# Minibinder substitutions against an F5/8 type C domain

A leucine flanked by valines on a β-strand is the landmark of this site on the target, an F5/8 type C domain-containing protein.

Target: MLRKQIIPASTRAGAAGERRPPDFKDVPAIATVLVTSESPEHPVDHLFDGQDGPGGTRWIASVDGAQELILAFDAPQTIREVRLESEEPHRSRTQVITLSLSRDGGNAYREILRQEFNFSSPGTTVQRETWSIPAEGATHLRLVIEPDKGGLACRATLTSLAIR

Starting 66-residue minibinder: MKALKGRVMRELTAEEIEELLKEGKELKKLFESFIVYEYKGKYYIYNKLYNKAYEISEKVARALGV

Here is the predicted structure of the unmutated complex.
């Protein structure tokens, strides 16, 4: 069951230093994280450092076009919730993120969701989505990030990926 | 390419990649972009997007589902 959470900007805690609930997974400690590219000043580590919200630290791809991120868990995980955040302060674009899970060691993946993140600078520059994704025995999580649905030559970006 | 939990052991040269793709044993495809190889008792991950390859530890290879 997927649940979308929409948080009005006037009531969000993230503007004052967003924090994850304490039961979110410490992904770098429990998984191998692969990403197809990263800019030197915007490495994939930034997805997991807790620096979210407007101006949070980001992963930014080092090339234009679609990117893939893989989490390979050291042991099977029970997943309840996934949260994603992206920021685009300078342009209008629609980033598309597809999330898939494997329960069999990465041999077969089941697509869980496909989410469009619409940015319209200066109006909408940060988007956060939270989904309830009850899964047992997850061995791998995969993201495919298309930086723009319409084919604009640009870099994929993410501010955070949180899993509980 | 980054294996966040484990260190990237060593980046392969172009000649080493050519040899790996010709002589290495493909162990597993990870999505569209990554292939895990074994060659001469060591493990490697190949990134097709960039044509780059790296030596990885056995522990990392097993975590990737090999």
């Amino acid at each position: 069951m997927l649940r979308k959470q929409i948080i009005p900007a006037s009531t969000r805690a993230g503007a004052a230093g967003e924090r994850r609930p304490p039961d979110f997974k410490d992904v770098p400690a429990i998984a191998t994280v692969l990403v197809t590219s990263e800019s030197p000043e915007h490495p994939v580590d930034h997805l997991f450092d807790g620096q979210d919200g407007p101006g949070g630290t980001r992963w930014i791809a080092s090339v234009d076009g679609a990117q893939e991120l893989i989490l390979a868990f050291d042991a099977p995980q029970t997943i309840r919730e996934v949260r994603l955040e992206s920021e685009e302060p300078h342009r209008s674009r629609t980033q598309v993120i597809t999330l898939s899970l494997s329960r069999d060691g990465g041999n077969a993946y089941r697509e869980i969701l496909r989410q469009e993140f619409n940015f319209s600078s200066p109006g909408t520059t940060v988007q956060r989505e939270t989904w309830s994704i009850p899964a047992e025995g997850a061995t791998h999580l995969r993201l495919v990030i298309e930086p723009d649905k319409g084919g604009l030559a640009c870099r994929a970006t993410l501010t955070s990926l949180a899993i509980r | 390419m980054k294996a966040l939990k484990g260190r990237v052991m060593r980046e392969l040269t172009a000649e080493e990649i050519e040899e790996l793709l010709k002589e290495g044993k493909e162990l597993k495809k990870l999505f569209e972009s990554f292939i895990v190889y074994e060659y001469k008792g060591k493990y490697y991950i190949y990134n097709k997007l960039y044509n780059k390859a790296y030596e990885i530890s056995e522990k990392v290879a097993r975590a990737l589902g090999v």

All structures and outcomes here are computed, so the effects are plausible but untested. Each candidate is compared with the parent, the best design so far. Substitutions always refer to the binder.

## K28E, S33T and I45L

The starting design has no reliable pose, so its Lys28, Ser33 and Ile45 have no assignable contacts. Replacing them is predicted to weaken binding. The candidate also lacks a reliable pose, leaving the cause unclear.

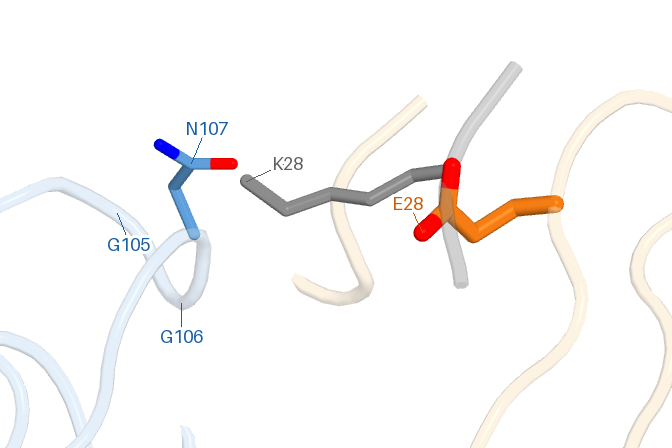
K28E near target Gly105, Gly106 and Asn107, with old side chains gray, new ones orange and target residues blue. These views use one predicted model apiece and draw its polar contacts as dashes; only those that persist from model to model count as bonds in the text.

## F31G

Binder Phe31 lies in a loop, with no established contacts. Glycine is predicted to strengthen binding greatly and is carried forward. A credible pose emerges, with Gly31 grazing target Glu68, Ile70, Tyr109 and Arg142. Removing the ring may relieve crowding or let the loop bend more freely.

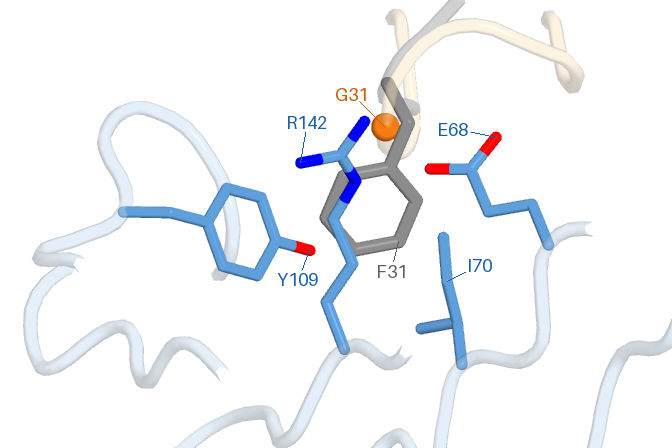
F31G with target Glu68, Ile70, Tyr109 and Arg142.

## K28H, G31N and Y50H

Binder Lys28 hydrogen-bonds to the target's Gly105 backbone, Gly31 makes only glancing contact, and Tyr50 rests on target Thr36. The substitutions are predicted to weaken binding sharply, and no dependable pose remains. Restoring a side chain at position 31 may contribute, but its effect is not isolated.

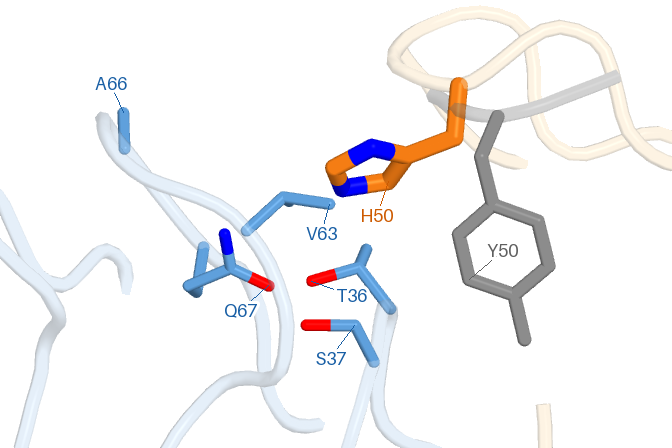
Y50H with target Thr36, Ser37, Val63, Ala66 and Gln67.

## Y50K

Binder Tyr50 lies against target Thr36 from a loop. Lysine is predicted to strengthen binding and joins the parent. It packs on target Ser37 and hydrogen-bonds to Ser62, suggesting that a flexible donor suits these hydroxyl-bearing residues. Elsewhere, binder Arg7 gains hydrogen bonds to target Thr32 and the Ala31 backbone.

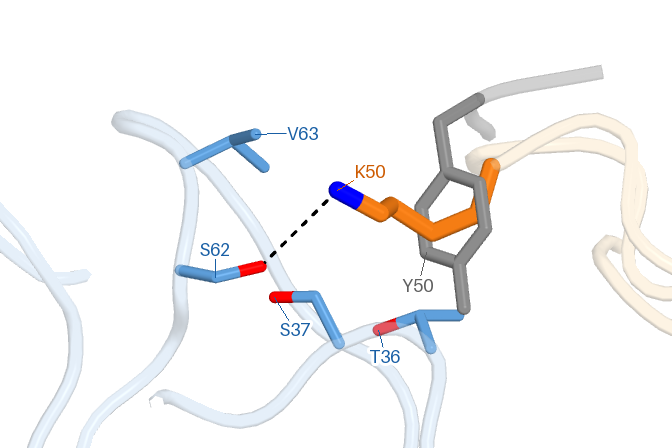
Y50K with target Thr36, Ser37, Ser62 and Val63.

## L30V and A63S

On a binder strand, Leu30 skims target Leu34, Glu68, Ile70 and His140; on a helix, Ala63 brushes target Ala72, Phe73 and Asp74. Together the substitutions are predicted to strengthen binding, and both are kept. Val30 packs on target Leu34 and Ile70, while Ser63 remains peripheral. Compact valine may fit this hydrophobic patch better, though neither change is tried alone.

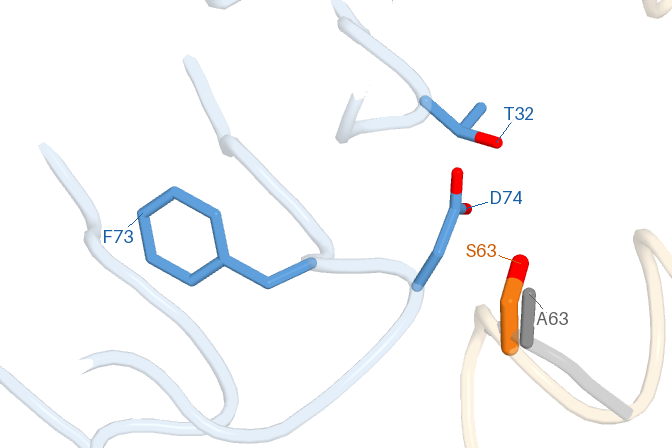
A63S with target Thr32, Phe73 and Asp74.

## K50Y and V60T

Binder Lys50 engages target Ser37 and Ser62, and helical Val60 lightly touches target Thr32. This pair is predicted to weaken binding. Tyr50 packs on target Thr36 and Val63 and hydrogen-bonds to Gln67, while Thr60 stays marginal. Losing the Ser62 bond, along with packing by binder Lys2 and Ala3, may outweigh the new contacts.

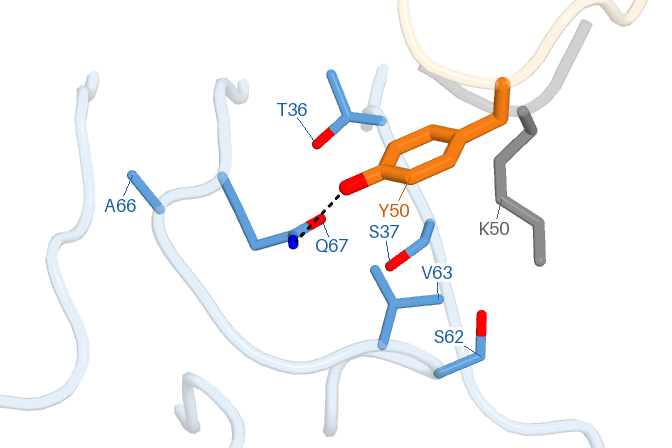
K50Y with target Thr36, Ser37, Ser62, Val63, Ala66 and Gln67.

## R7I, N47V and G65M

Binder Arg7 hydrogen-bonds to target Thr32 and the Ala29 and Ala31 backbones, and forms a salt bridge with Asp74. Binder Asn47 bonds to the target's Thr36 backbone, while Gly65 grazes target Gly105 and His140.

The candidate is predicted to weaken binding severely. The pose shifts, Ile7 and Met65 find no stable partners, and Val47 merely packs on target Thr36. Hydrophobic side chains cannot replace the lost polar bonds, a likely explanation, though the blame cannot be divided.

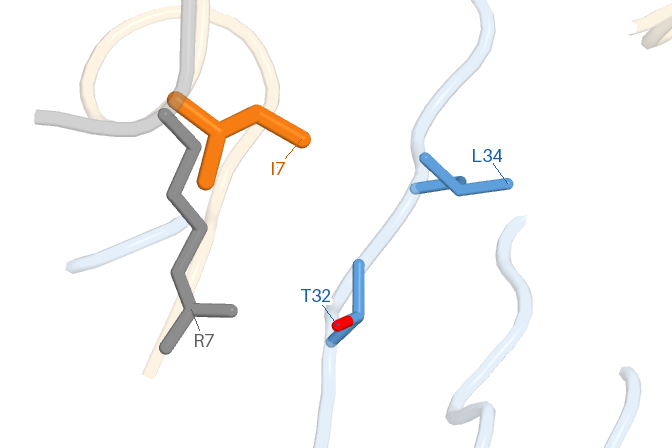
R7I with target Thr32 and Leu34, the old binder overlaid on the new pose.

## K2A, F34L and S63Q

Binder Lys2 packs on target Pro43 and Asp45, and its backbone bonds to Glu38. Binder Phe34 covers target Leu34, Val35, Thr36 and Ile70, while Ser63 sits loosely near target Asp74. These changes are predicted to weaken binding greatly, and the pose becomes unreliable. Leucine may cover the hydrophobic patch less fully than the ring, but the other substitutions could also be responsible.

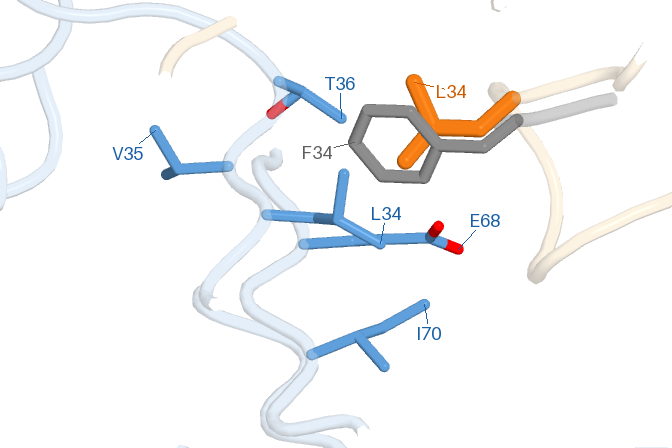
F34L with target Leu34, Val35, Thr36, Glu68 and Ile70.

## K2S

Binder Lys2 contacts target Glu38, Pro43 and Asp45. Serine leaves predicted binding essentially unchanged, so the parent stays. Ser2 only brushes target Glu38 and Asp45, implying that the lysine's contacts contribute little overall.

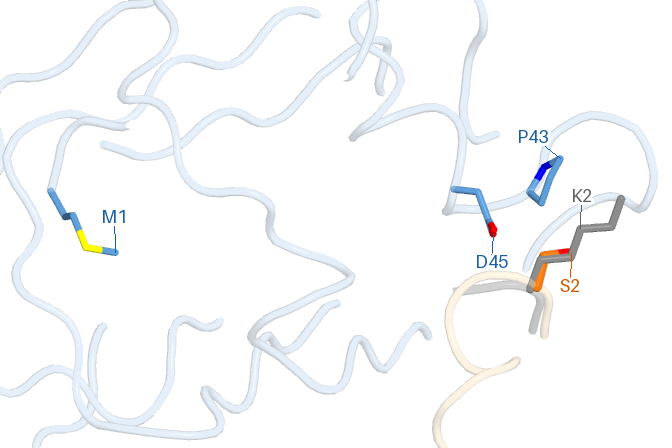
K2S with target Met1, Pro43 and Asp45.

## K50Y

Binder Lys50, packed on target Ser37 and bonded to Ser62, now changes alone. Tyrosine is predicted to weaken binding. It spreads over target Thr36, Ser37 and Val63 but misses the Ser62 bond, and binder Met1 and Ala3 lose backbone hydrogen bonds. Broader packing apparently does not compensate, and this substitution could account for the earlier setback with V60T.

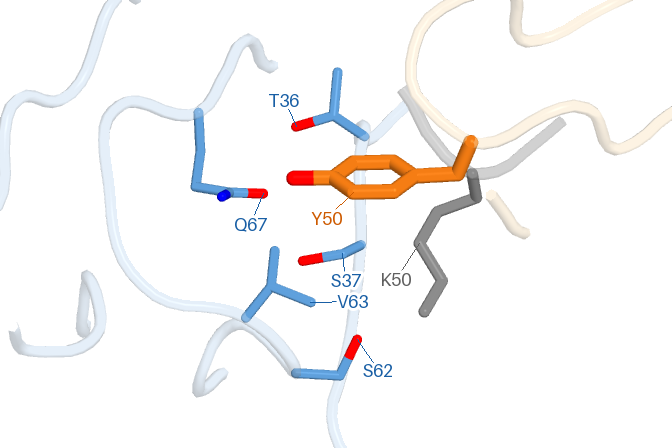
K50Y with target Thr36, Ser37, Ser62, Val63 and Gln67.

## K2S, A3I and G6H

In the binder's N-terminal loop, Lys2 contacts target Glu38, Pro43 and Asp45, Ala3 packs on target Val33 and bonds through its backbone to Asp45, and Gly6 has no stable partner. The combination is predicted to strengthen binding and becomes the parent.

Binder Ser2 and Leu4 now form backbone-to-backbone hydrogen bonds with target Val35 and Val33, respectively, much like a paired strand. Binder Ile3 packs on target Thr32 and Leu34, and Leu4 on Pro28 and Val44. Binder His6 rests on target Pro28 and bonds to its backbone. Since K2S alone is neutral, the gain probably requires A3I, G6H or both.

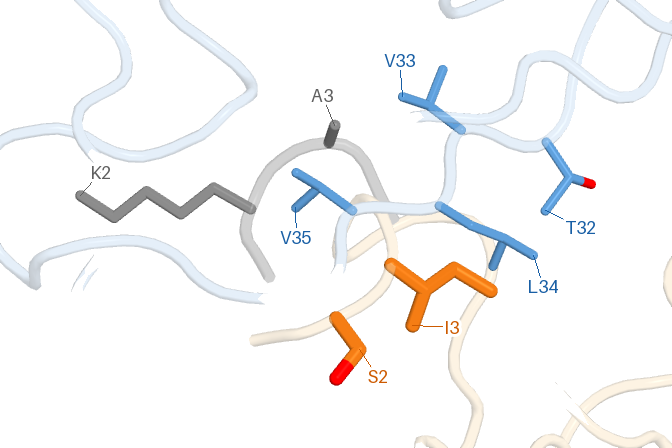
K2S and A3I with target Thr32, Val33, Leu34 and Val35, the old binder overlaid on the new pose.

## L49K

Binder Leu49 packs on target Thr36 from a loop. With lysine, predicted binding holds about steady, and the parent is retained. Lys49 only grazes that threonine, so the packing seems dispensable.

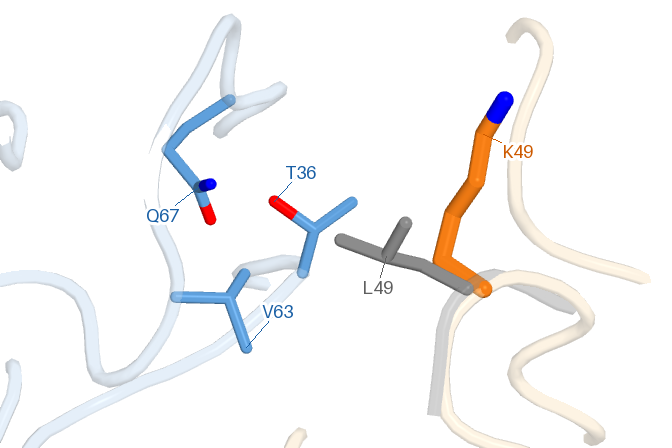
L49K with target Thr36, Val63 and Gln67.

## L49D

The same leucine, resting on target Thr36, becomes aspartate. Again predicted binding hardly moves, and the parent stands. Asp49 makes only light contact; tolerance of either charge suggests a largely solvent-exposed position.

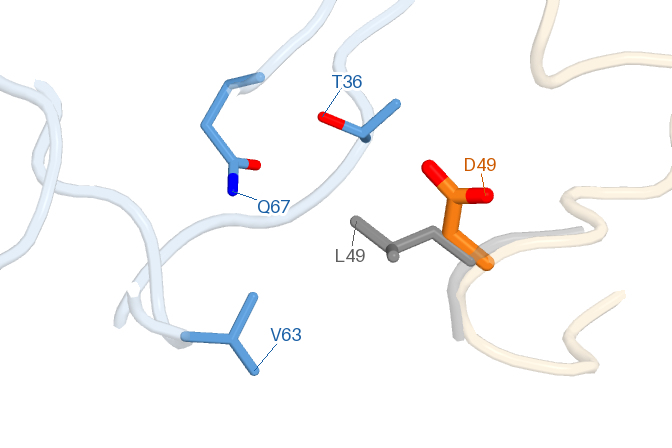
L49D with target Thr36, Val63 and Gln67.

## E32D and V60T

Binder Glu32 packs on target Arg142 and bonds through its backbone to Glu68, while Val60 packs on target Thr32. The pair is predicted to be roughly neutral and is not adopted. Asp32 keeps the backbone bond and forms a salt bridge with target Arg142, perhaps offset by repulsion from nearby Glu68. Thr60, shaped like valine, preserves the packing.

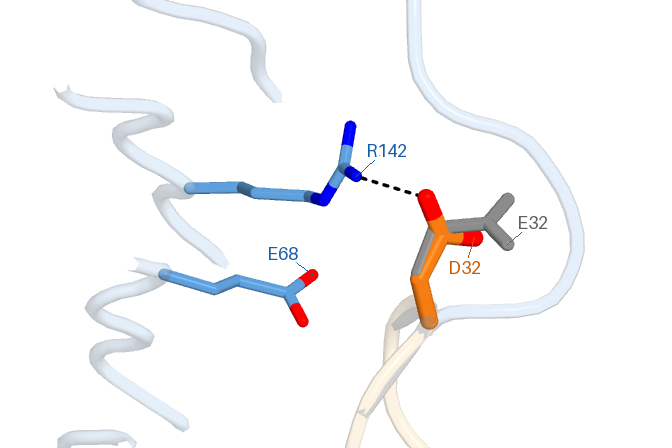
E32D with target Glu68 and Arg142.

## K29L and E32D

Binder Lys29, on a strand, has no persistent contact, and Glu32 touches target Glu68 and Arg142. No clear change in binding is predicted, and the parent remains. Leu29 just reaches target Gly106, while Asp32 again meets both attraction and repulsion, which may cancel.

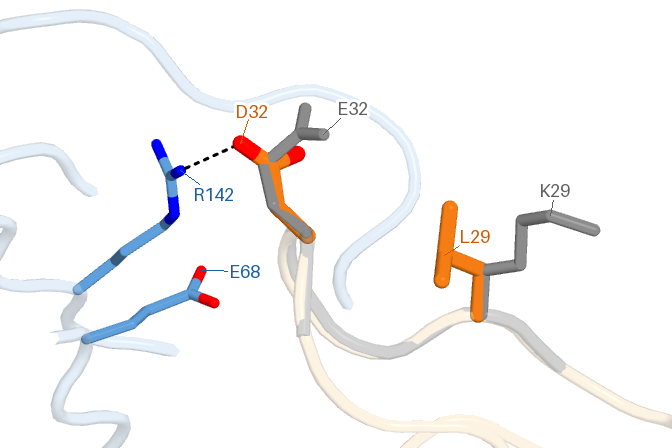
E32D and K29L with target Glu68 and Arg142.

## M1R

Binder Met1 hydrogen-bonds through its backbone to target Glu38. Arginine makes little difference to predicted binding and is not kept. It forms salt bridges with target Glu38 and Asp45, but water may compete for such pairs at a flexible terminus.

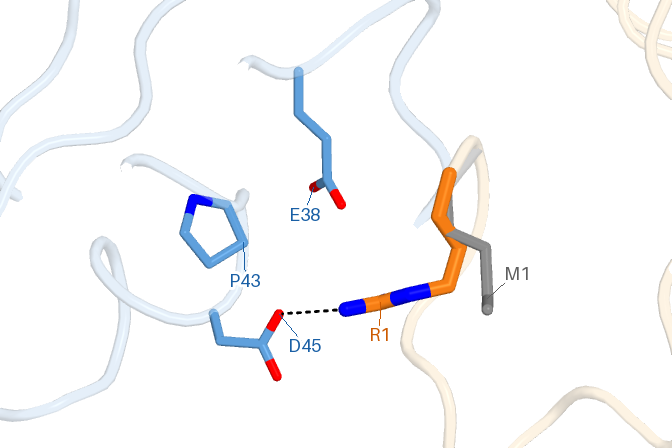
M1R with target Glu38, Pro43 and Asp45.

## What the predictions favor

The best design carries K2S, A3I, G6H, L30V, F31G, Y50K and A63S. It has a confidently modelled interface and is predicted to bind far more strongly than the start.

Its sequence: MSILKHRVMRELTAEEIEELLKEGKELKKVGESFIVYEYKGKYYIYNKLKNKAYEISEKVARSLGV

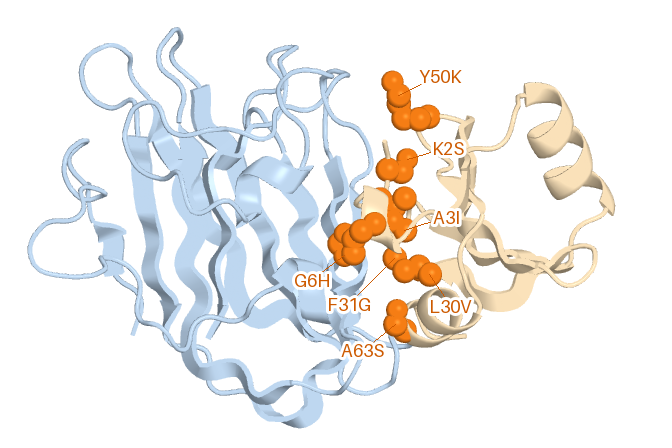
The final complex, target pale blue and binder pale orange, with side chains differing from the start as orange spheres.

The predictions favor hydrophobic cover over target Leu34 and Ile70, supplied by binder Val30 and Phe34, with Ile3, Ile45 and Leu64 also meeting Leu34. They favor glycine at binder position 31 and an N-terminus that pairs with the target's Val33–Val35 backbone, with His6 against target Pro28.

Polar partners surround this core: binder Lys50 for target Ser62, Arg7 for Thr32 and Asp74, Asn47 for the Thr36 backbone, Lys28 for Gly105 and Asn107, and Ser33 for Glu68. Of these, only Lys50 is varied alone.

The clearest choices to avoid are phenylalanine at binder position 31 and tyrosine at 50. Shrinking binder Phe34 or making Arg7 and Asn47 hydrophobic looks risky, though the evidence comes from combined substitutions. Binder position 49 tolerates either charge, and added salt bridges from positions 1 and 32 bring no clear predicted gain.